Client: The target is a PqqD family protein from Actinomycetes: MRTTPAPGVTSRILENGHLELFVGDTGRRLQWGRVSAAVWIALRQHRGQCTAAADMLADLWDIDRINMRTEVEIRVDEWCDAGLMCRERD
The starting antibody Fv is: VH: EVQLVQSGAEVKKPGDSLKISCKGSGYEFTSYFIGWVRQKPGKGLEWMGIIYPSRNIIRYSPSSLGQVSISVDKSISTAYLQWSSLKASDTAMYYCARMGGDRISDDDDEPRDYWGQGTLVTVSS VL: QSVLTQPPSVSAAPGQKVTISCSGSNSNLVVFIASWYQQLPETAPKLLIYEDDDRPSGIPDRFSGSKSGTSATLGITGLQTGDEADYYCGTRLLNVLGFVFGTGTKVTVL

This is the structural model for those sequences.
Amino acid sequence: MRTTPAPGVTSRILENGHLELFVGDTGRRLQWGRVSAAVWIALRQHRGQCTAAADMLADLWDIDRINMRTEVEIRVDEWCDAGLMCRERD
Amino acid sequence: EVQLVQSGAEVKKPGDSLKISCKGSGYEFTSYFIGWVRQKPGKGLEWMGIIYPSRNIIRYSPSSLGQVSISVDKSISTAYLQWSSLKASDTAMYYCARMGGDRISDDDDEPRDYWGQGTLVTVSS
Amino acid sequence: QSVLTQPPSVSAAPGQKVTISCSGSNSNLVVFIASWYQQLPETAPKLLIYEDDDRPSGIPDRFSGSKSGTSATLGITGLQTGDEADYYCGTRLLNVLGFVFGTGTKVTVL
Repeated sequence: MRTTPAPGVTSRILENGHLELFVGDTGRRLQWGRVSAAVWIALRQHRGQCTAAADMLADLWDIDRINMRTEVEIRVDEWCDAGLMCRERD
Repeated sequence: EVQLVQSGAEVKKPGDSLKISCKGSGYEFTSYFIGWVRQKPGKGLEWMGIIYPSRNIIRYSPSSLGQVSISVDKSISTAYLQWSSLKASDTAMYYCARMGGDRISDDDDEPRDYWGQGTLVTVSS
Repeated sequence: QSVLTQPPSVSAAPGQKVTISCSGSNSNLVVFIASWYQQLPETAPKLLIYEDDDRPSGIPDRFSGSKSGTSATLGITGLQTGDEADYYCGTRLLNVLGFVFGTGTKVTVL
């Protein structure tokens, strides 16, 4: 499963470690905390590949891979439902 | 507005079954975790477990695993906590909570967490 | 099972400052993200601080949070009689791992 930011959505990491998403079409700025920021970054670093991003975070944080994969899927669901991210089949 | 309304107080005996409820309203019920938190008389808060309704993902604390069941009925936006056989040590206040993820609110008036009013369960002979 | 340790009680006079510590008992709290809850007598808990140091809308700035490593601190300045309550730290690292609450601290206003 591969994910990409939705068209017109850009991101940055704020000085406090929060994730900021900017929706160009509406001018909205939305923020998430440090864990979501890490998940978003991991997805970008792994070409949007959910399993690879989750496995890297699981290893980094010493967390069970199945639980980390589940967590990433839930956060991707939230972003997709909000129109901030898109899913693609491989 | 977001509300979590719990079922009323219960007085039970050891060995009784019990199912208590937590009805959510004012939000998309299936999109948020609902957690259960226990507080025994005079004691602190103890997390019991959570459920994510849209994927039916359930996780229990070590002390709750095998002791209670967590479930939802999505058609009526209600979460449940259920015992097949109560013990006197189950006497406690039980809270349900919709605890926000790490999304930062951009609305000054919106709370991040919502808690039910609590259900007092008394188990005595 | 992880334990977040807090002092059992702290006390101070009105107008003074109290601080409440919260520390993990093991190294698996490396990504510890702190929250703080106030529980007034006979009420449900209320969120005071999340993401280590952020306040929800409606929480006065005399409540503050800070964190260093696996240790977190809640500060209450300008202590008022209405602040007399139990206070719990908590962590919510991943949703699927659930929550860990601290042991709780009773604040007494003298």

Consultant: All structures here, and all verdicts on whether binding rises, falls or holds, are computed rather than measured.

Client: What does L:D54->E do?

Consultant: It is predicted to boost binding. H: and L: mark the heavy and light chains, each numbered sequentially; target residues have no prefix. In CDR-L2, L:D54 only grazes H18, while the longer glutamate packs against it. That reach may explain the gain, although L:E51 loses its salt bridge to R34. This candidate becomes the reference.

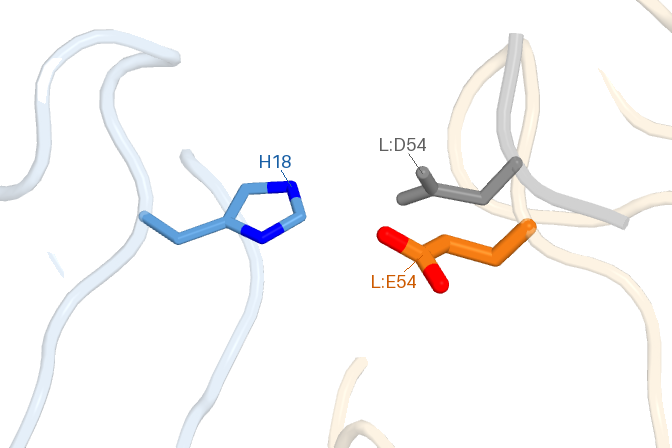
L:D54->E beside H18, with the old side chain gray, the new one orange and target residues blue. Only one of the repeated predictions is pictured each time, with dashes for its possible hydrogen bonds; the text goes by what most predictions agree on, which may be fewer bonds.

Client: And L:V96->I, in CDR-L3?

Consultant: The predicted effect is neutral. Like valine, isoleucine rests on N67 and T70 and hydrogen-bonds to E71 through its backbone, so the extra carbon seems to add little. The reference stays.

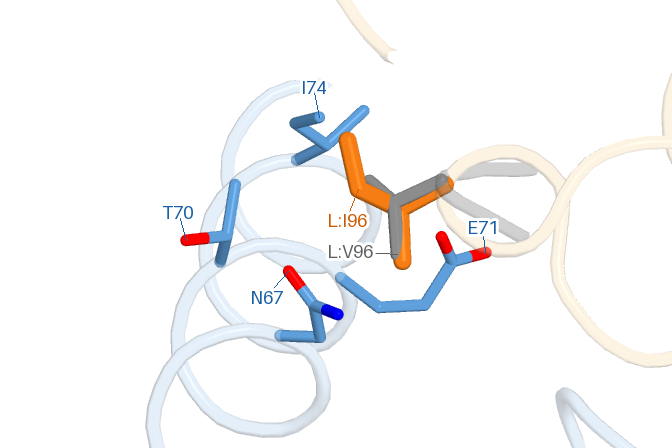
L:V96->I with N67, T70, E71 and I74.

Client: How about H:Y52->N, H:D102->G, L:F32->N and L:L93->W together?

Consultant: That candidate is predicted to bind far worse. In the reference, H:Y52 packs on I74, H:D102 bonds to G33, S36 and R75, the L:F32 backbone bonds to R34, and L:L93 touches I63. The model cannot place the altered antibody reliably, so the new contacts are unknown and no single swap can be blamed.

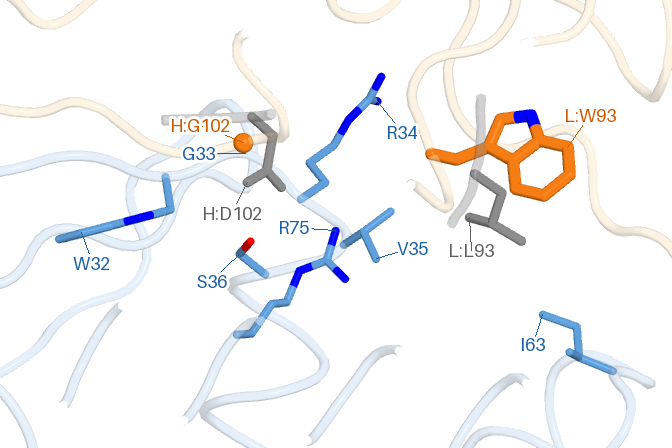
H:D102->G and L:L93->W near W32 through S36, I63 and R75.

Client: What about L:L29->I, L:F32->H, L:I33->V and L:E51->P?

Consultant: The predicted effect is strongly negative. L:I29, like the leucine, has no lasting contact, L:H32 keeps the backbone bond to R34, and L:V33 settles closer against V35. L:P51 only brushes G33, where glutamate also brushed H18 and R34. Elsewhere, L:N95 loses its hydrogen bonds to E71. Proline may distort CDR-L2, but its effect is not isolated.

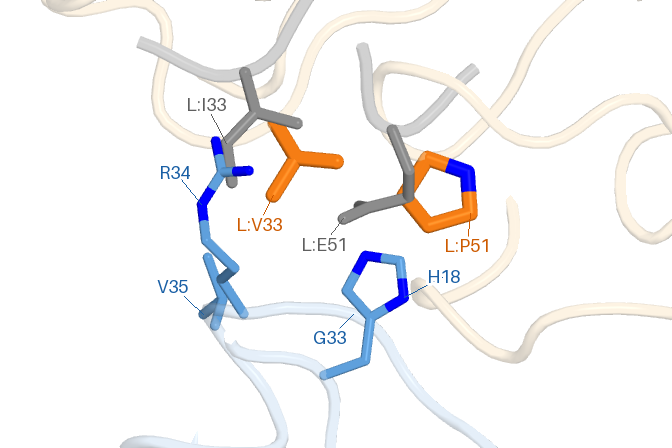
L:E51->P and L:I33->V with H18, G33, R34 and V35.

Client: What happens with H:I104->Y, in CDR-H3?

Consultant: It is expected to reduce affinity sharply. Isoleucine packs against the strand residues H18, Q31 and W32, and pairs its backbone with Q31. Tyrosine keeps that pairing but packs on L30 and W32 instead. The ring is probably too bulky for the original spot, and a new salt bridge from H:R103 to E78 does not compensate.

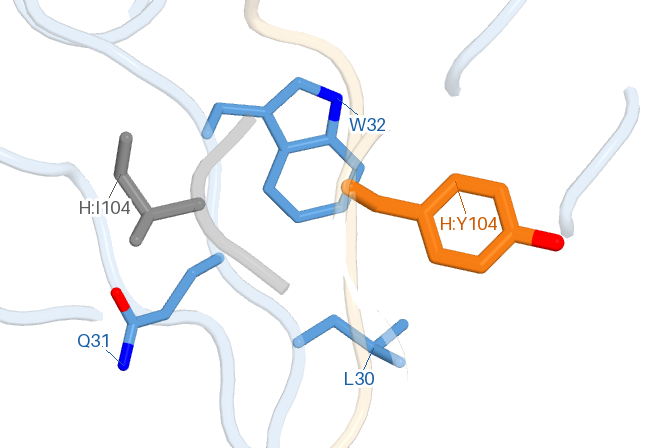
H:I104->Y with L30, Q31 and W32, the old binder overlaid on the new pose.

Client: And H:I104->W?

Consultant: This is predicted to diminish binding. Tryptophan packs only on Q31, giving up H18, W32 and the backbone pairing. Bulk again looks responsible, though the contacts do not explain why tyrosine fares worse. Isoleucine stays.

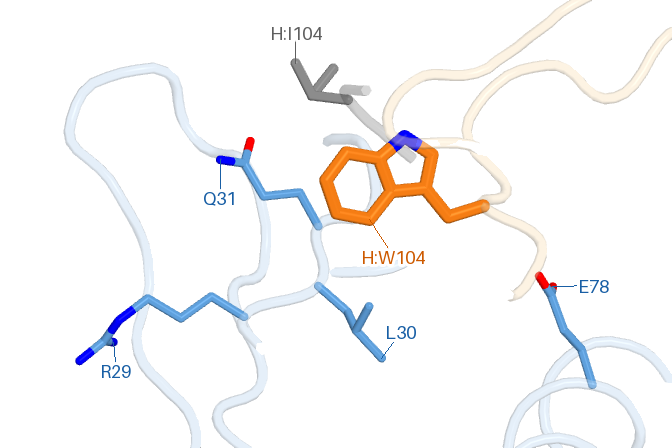
H:I104->W with R29, L30, Q31 and E78, the old binder overlaid on the new pose.

Client: What does L:V96->L give?

Consultant: Predicted binding is about unchanged. Leucine merely skims N67, losing valine's contacts with T70 and E71, and neighbouring L:N95 loses contact there with E71 too. This position seems to contribute little, and the reference stands.

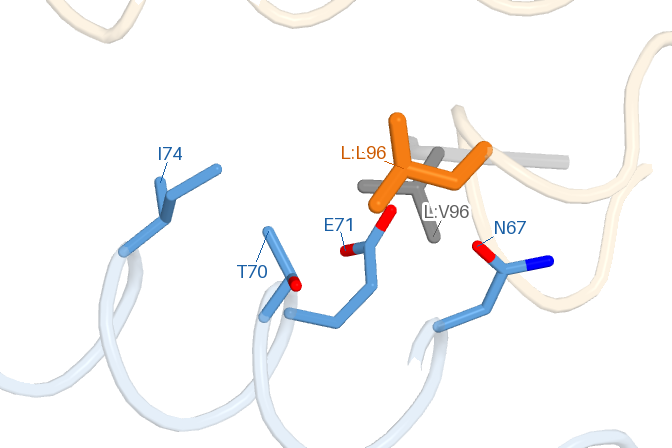
L:V96->L with N67, T70, E71 and I74.

Client: Suppose we combine H:S31->K, H:G101->I, L:V30->E and L:L97->F?

Consultant: That candidate is predicted to bind better. H:K31 reaches D81 and H:I101 packs on I74 and R75, where serine and glycine had no stable contact. L:F97 trades leucine's contact with I63 for a helical patch of N67, T70, E71 and I74. L:E30, like valine, only grazes W61. Covering more of the helix plausibly helps, though no swap earns individual credit. All four enter the new reference.

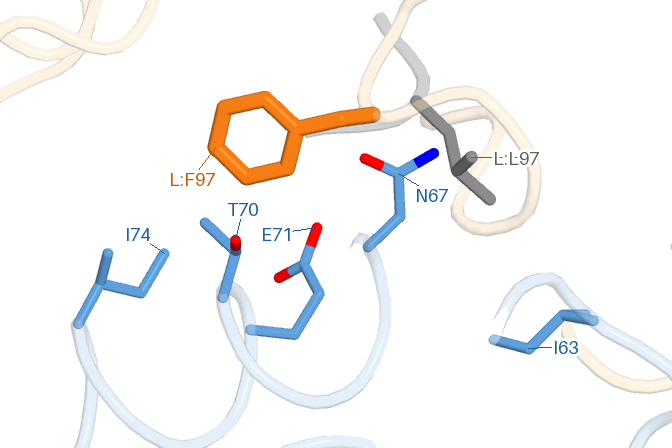
L:L97->F with I63, N67, T70, E71 and I74.

Client: How do H:R55->Y, H:D102->A, H:R103->K and H:D107->T fare?

Consultant: Together they are less likely to bind, by the model. H:Y55 still touches E73 and hydrogen-bonds to D77, but cannot form arginine's salt bridges. H:A102 keeps the backbone bond to G33 while losing S36 and R75. H:K103 packs on W32 as before, and H:T107 gives up a salt bridge to R28. Lost charge pairing is a likely cause, and the reference is kept.

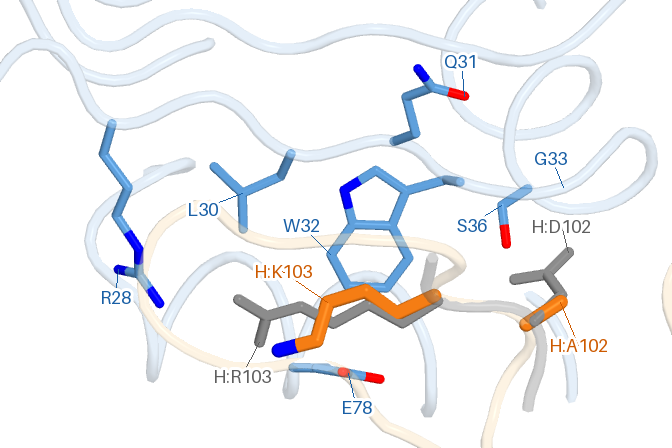
H:D102->A and H:R103->K with R28, L30 through G33, S36 and E78.

Client: What about H:F33->V, H:Y52->R, H:R55->N and L:F97->L?

Consultant: These are predicted to diminish binding greatly. H:V33 and L:L97 no longer reach I74, and H:N55 loses the salt bridges to E73 and D77. H:R52 keeps touching I74 and pairs with D77, evidently without making up the difference. Stripping the aromatic rings from around hydrophobic I74 may matter, but the swaps cannot be separated.

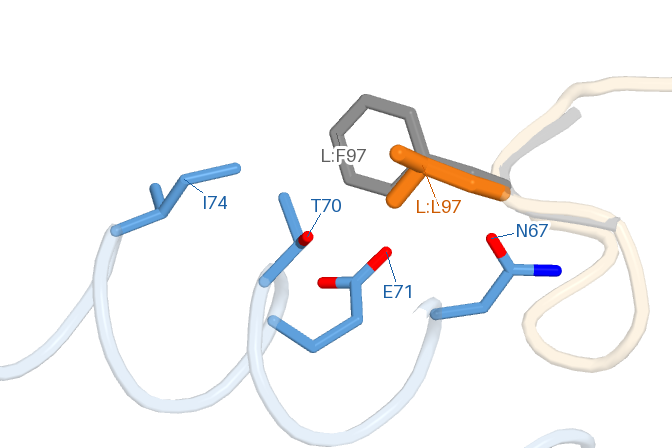
L:F97->L with N67, T70, E71 and I74.

Client: And H:S54->K, in CDR-H2?

Consultant: Expected affinity holds about level. Serine hardly meets D77, whereas lysine packs on it and forms a salt bridge with D81. Exposed ion pairs often gain little once displaced water and lost flexibility are paid for, which may apply here. The swap is not kept.

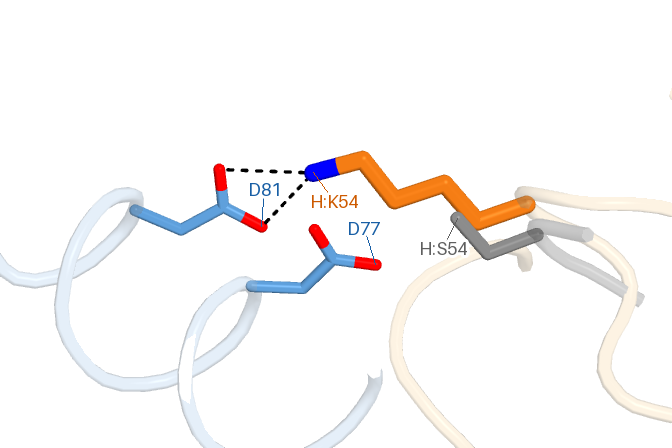
H:S54->K with D77 and D81.

Client: What does H:I104->V do?

Consultant: It is predicted to bind about equally well, so the reference stays. Valine drops isoleucine's contact with H18 but preserves the Q31 backbone pairing and the packing on Q31 and W32. Set beside tyrosine and tryptophan, this suggests the site suits a compact, branched side chain.

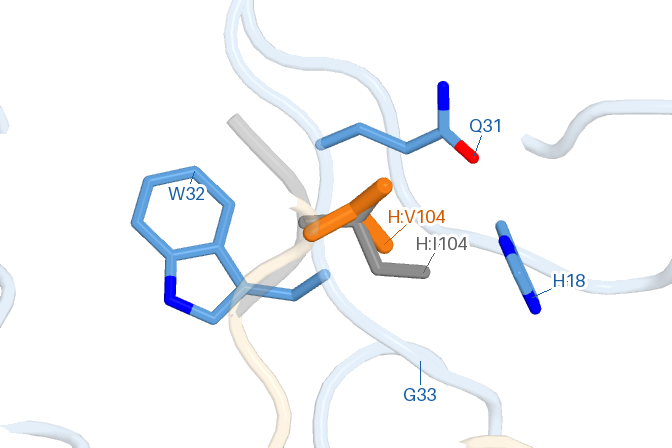
H:I104->V with H18, Q31, W32 and G33.

Client: And L:N28->V, in CDR-L1?

Consultant: The predicted effect is negligible. Neither side chain makes lasting contact with the target, which probably explains the tolerance. Asparagine stays.

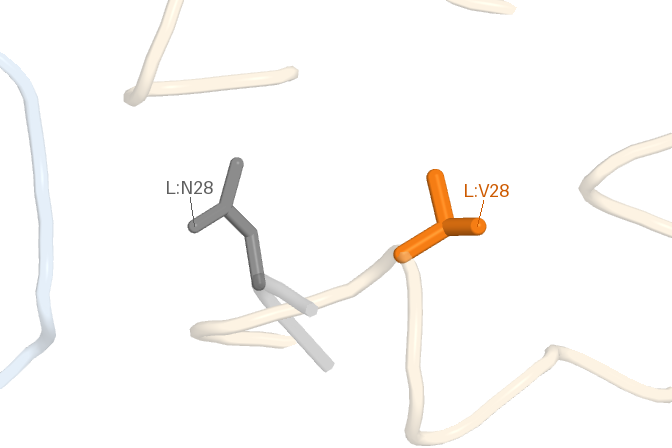
L:N28->V, the old binder overlaid on the new pose, with no target residue near enough to draw.

Client: How does H:I57->N turn out?

Consultant: It is far less likely to bind, by the model. In CDR-H2, isoleucine packs on T70, while asparagine hydrogen-bonds to D77 instead. H:Y52 leaves I74 for D77, E78 and D81, and H:R55 loses E73. The loop appears to slide along the helix, suggesting that the nonpolar contact holds it in register.

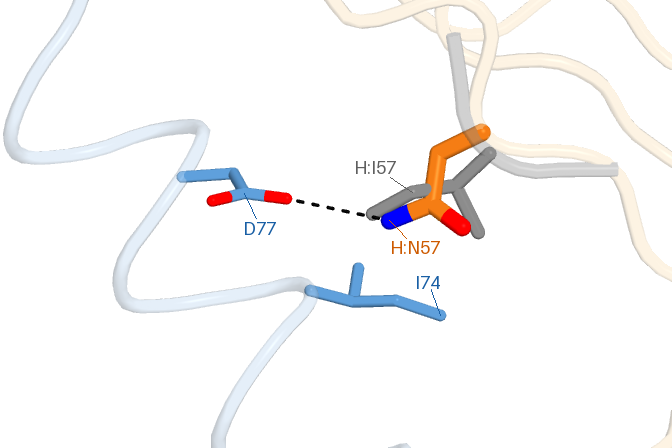
H:I57->N with I74 and D77, the old binder overlaid on the new pose.

Client: What about L:E30->D?

Consultant: Predicted binding is essentially preserved. Glutamate grazes W61, while aspartate packs on I63. Exchanging these peripheral contacts at the same charge seems to matter little, and the reference is unchanged.

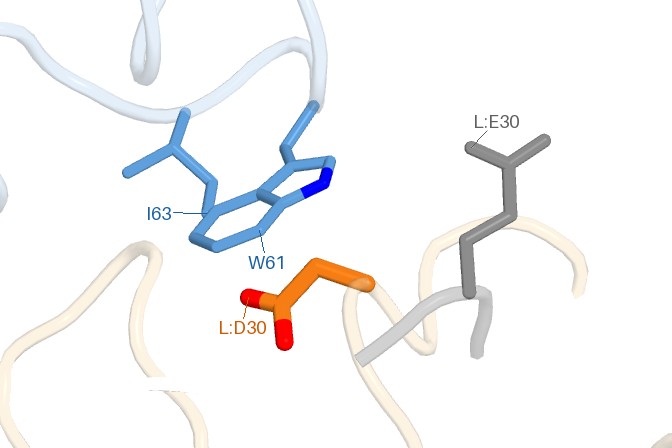
L:E30->D with W61 and I63.

Client: And H:D102->N?

Consultant: The predicted effect is negative. Asparagine keeps the backbone bond to G33 but loses the hydrogen bonds to S36 and the salt bridge to R75, and H:I101 comes away from I74 and R75. Since the shapes are so similar, the negative charge probably matters, consistent with the glycine and alanine candidates.

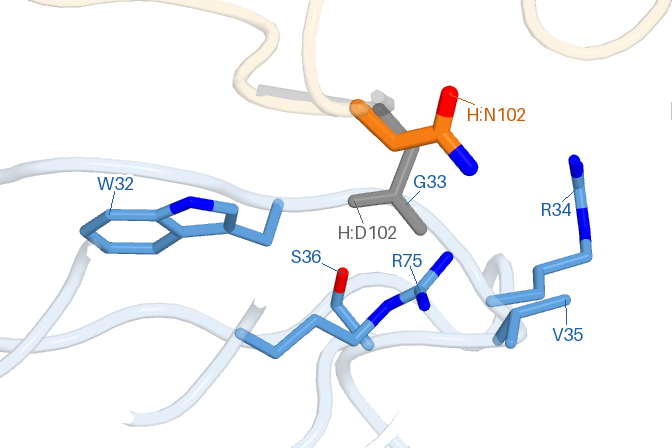
H:D102->N with W32 through S36 and R75.

Client: Which design is best overall?

Consultant: The one carrying L:D54->E, H:S31->K, H:G101->I, L:V30->E and L:L97->F. It has a confidently modelled interface and is predicted to bind far better than the start: VH: EVQLVQSGAEVKKPGDSLKISCKGSGYEFTKYFIGWVRQKPGKGLEWMGIIYPSRNIIRYSPSSLGQVSISVDKSISTAYLQWSSLKASDTAMYYCARMGIDRISDDDDEPRDYWGQGTLVTVSS VL: QSVLTQPPSVSAAPGQKVTISCSGSNSNLEVFIASWYQQLPETAPKLLIYEDDERPSGIPDRFSGSKSGTSATLGITGLQTGDEADYYCGTRLLNVFGFVFGTGTKVTVL

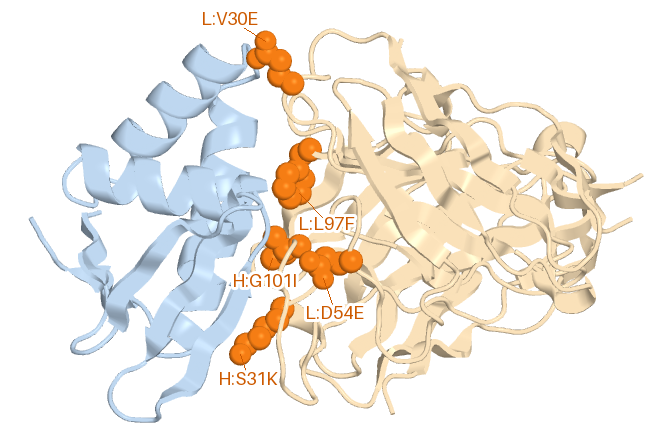
The final complex, target pale blue and binder pale orange, with changed side chains as orange spheres.

Client: So what does this target want from a binder?

Consultant: The predictions favor nonpolar cover on the helix around T70 and I74, supplied by H:I57, H:F33, H:Y52, H:I101 and L:F97, although only H:I57 is tested alone. Along Q31 to G33, they favor backbone pairing, with isoleucine or valine at H:104 and aspartate at H:102 to engage S36 and R75. Glutamate at L:54 is preferred for reaching H18.

Complementary charges surround these contacts: H:R55 meets E73 and D77, H:D107 meets R28, L:E51 and L:D52 meet R34, and L:R92 meets E71, though their individual worth is unresolved. L:28, L:30, L:96 and H:54 tolerate the swaps tried. The predictions argue against large aromatics at H:104, a neutral residue at H:102 and polar asparagine at H:57.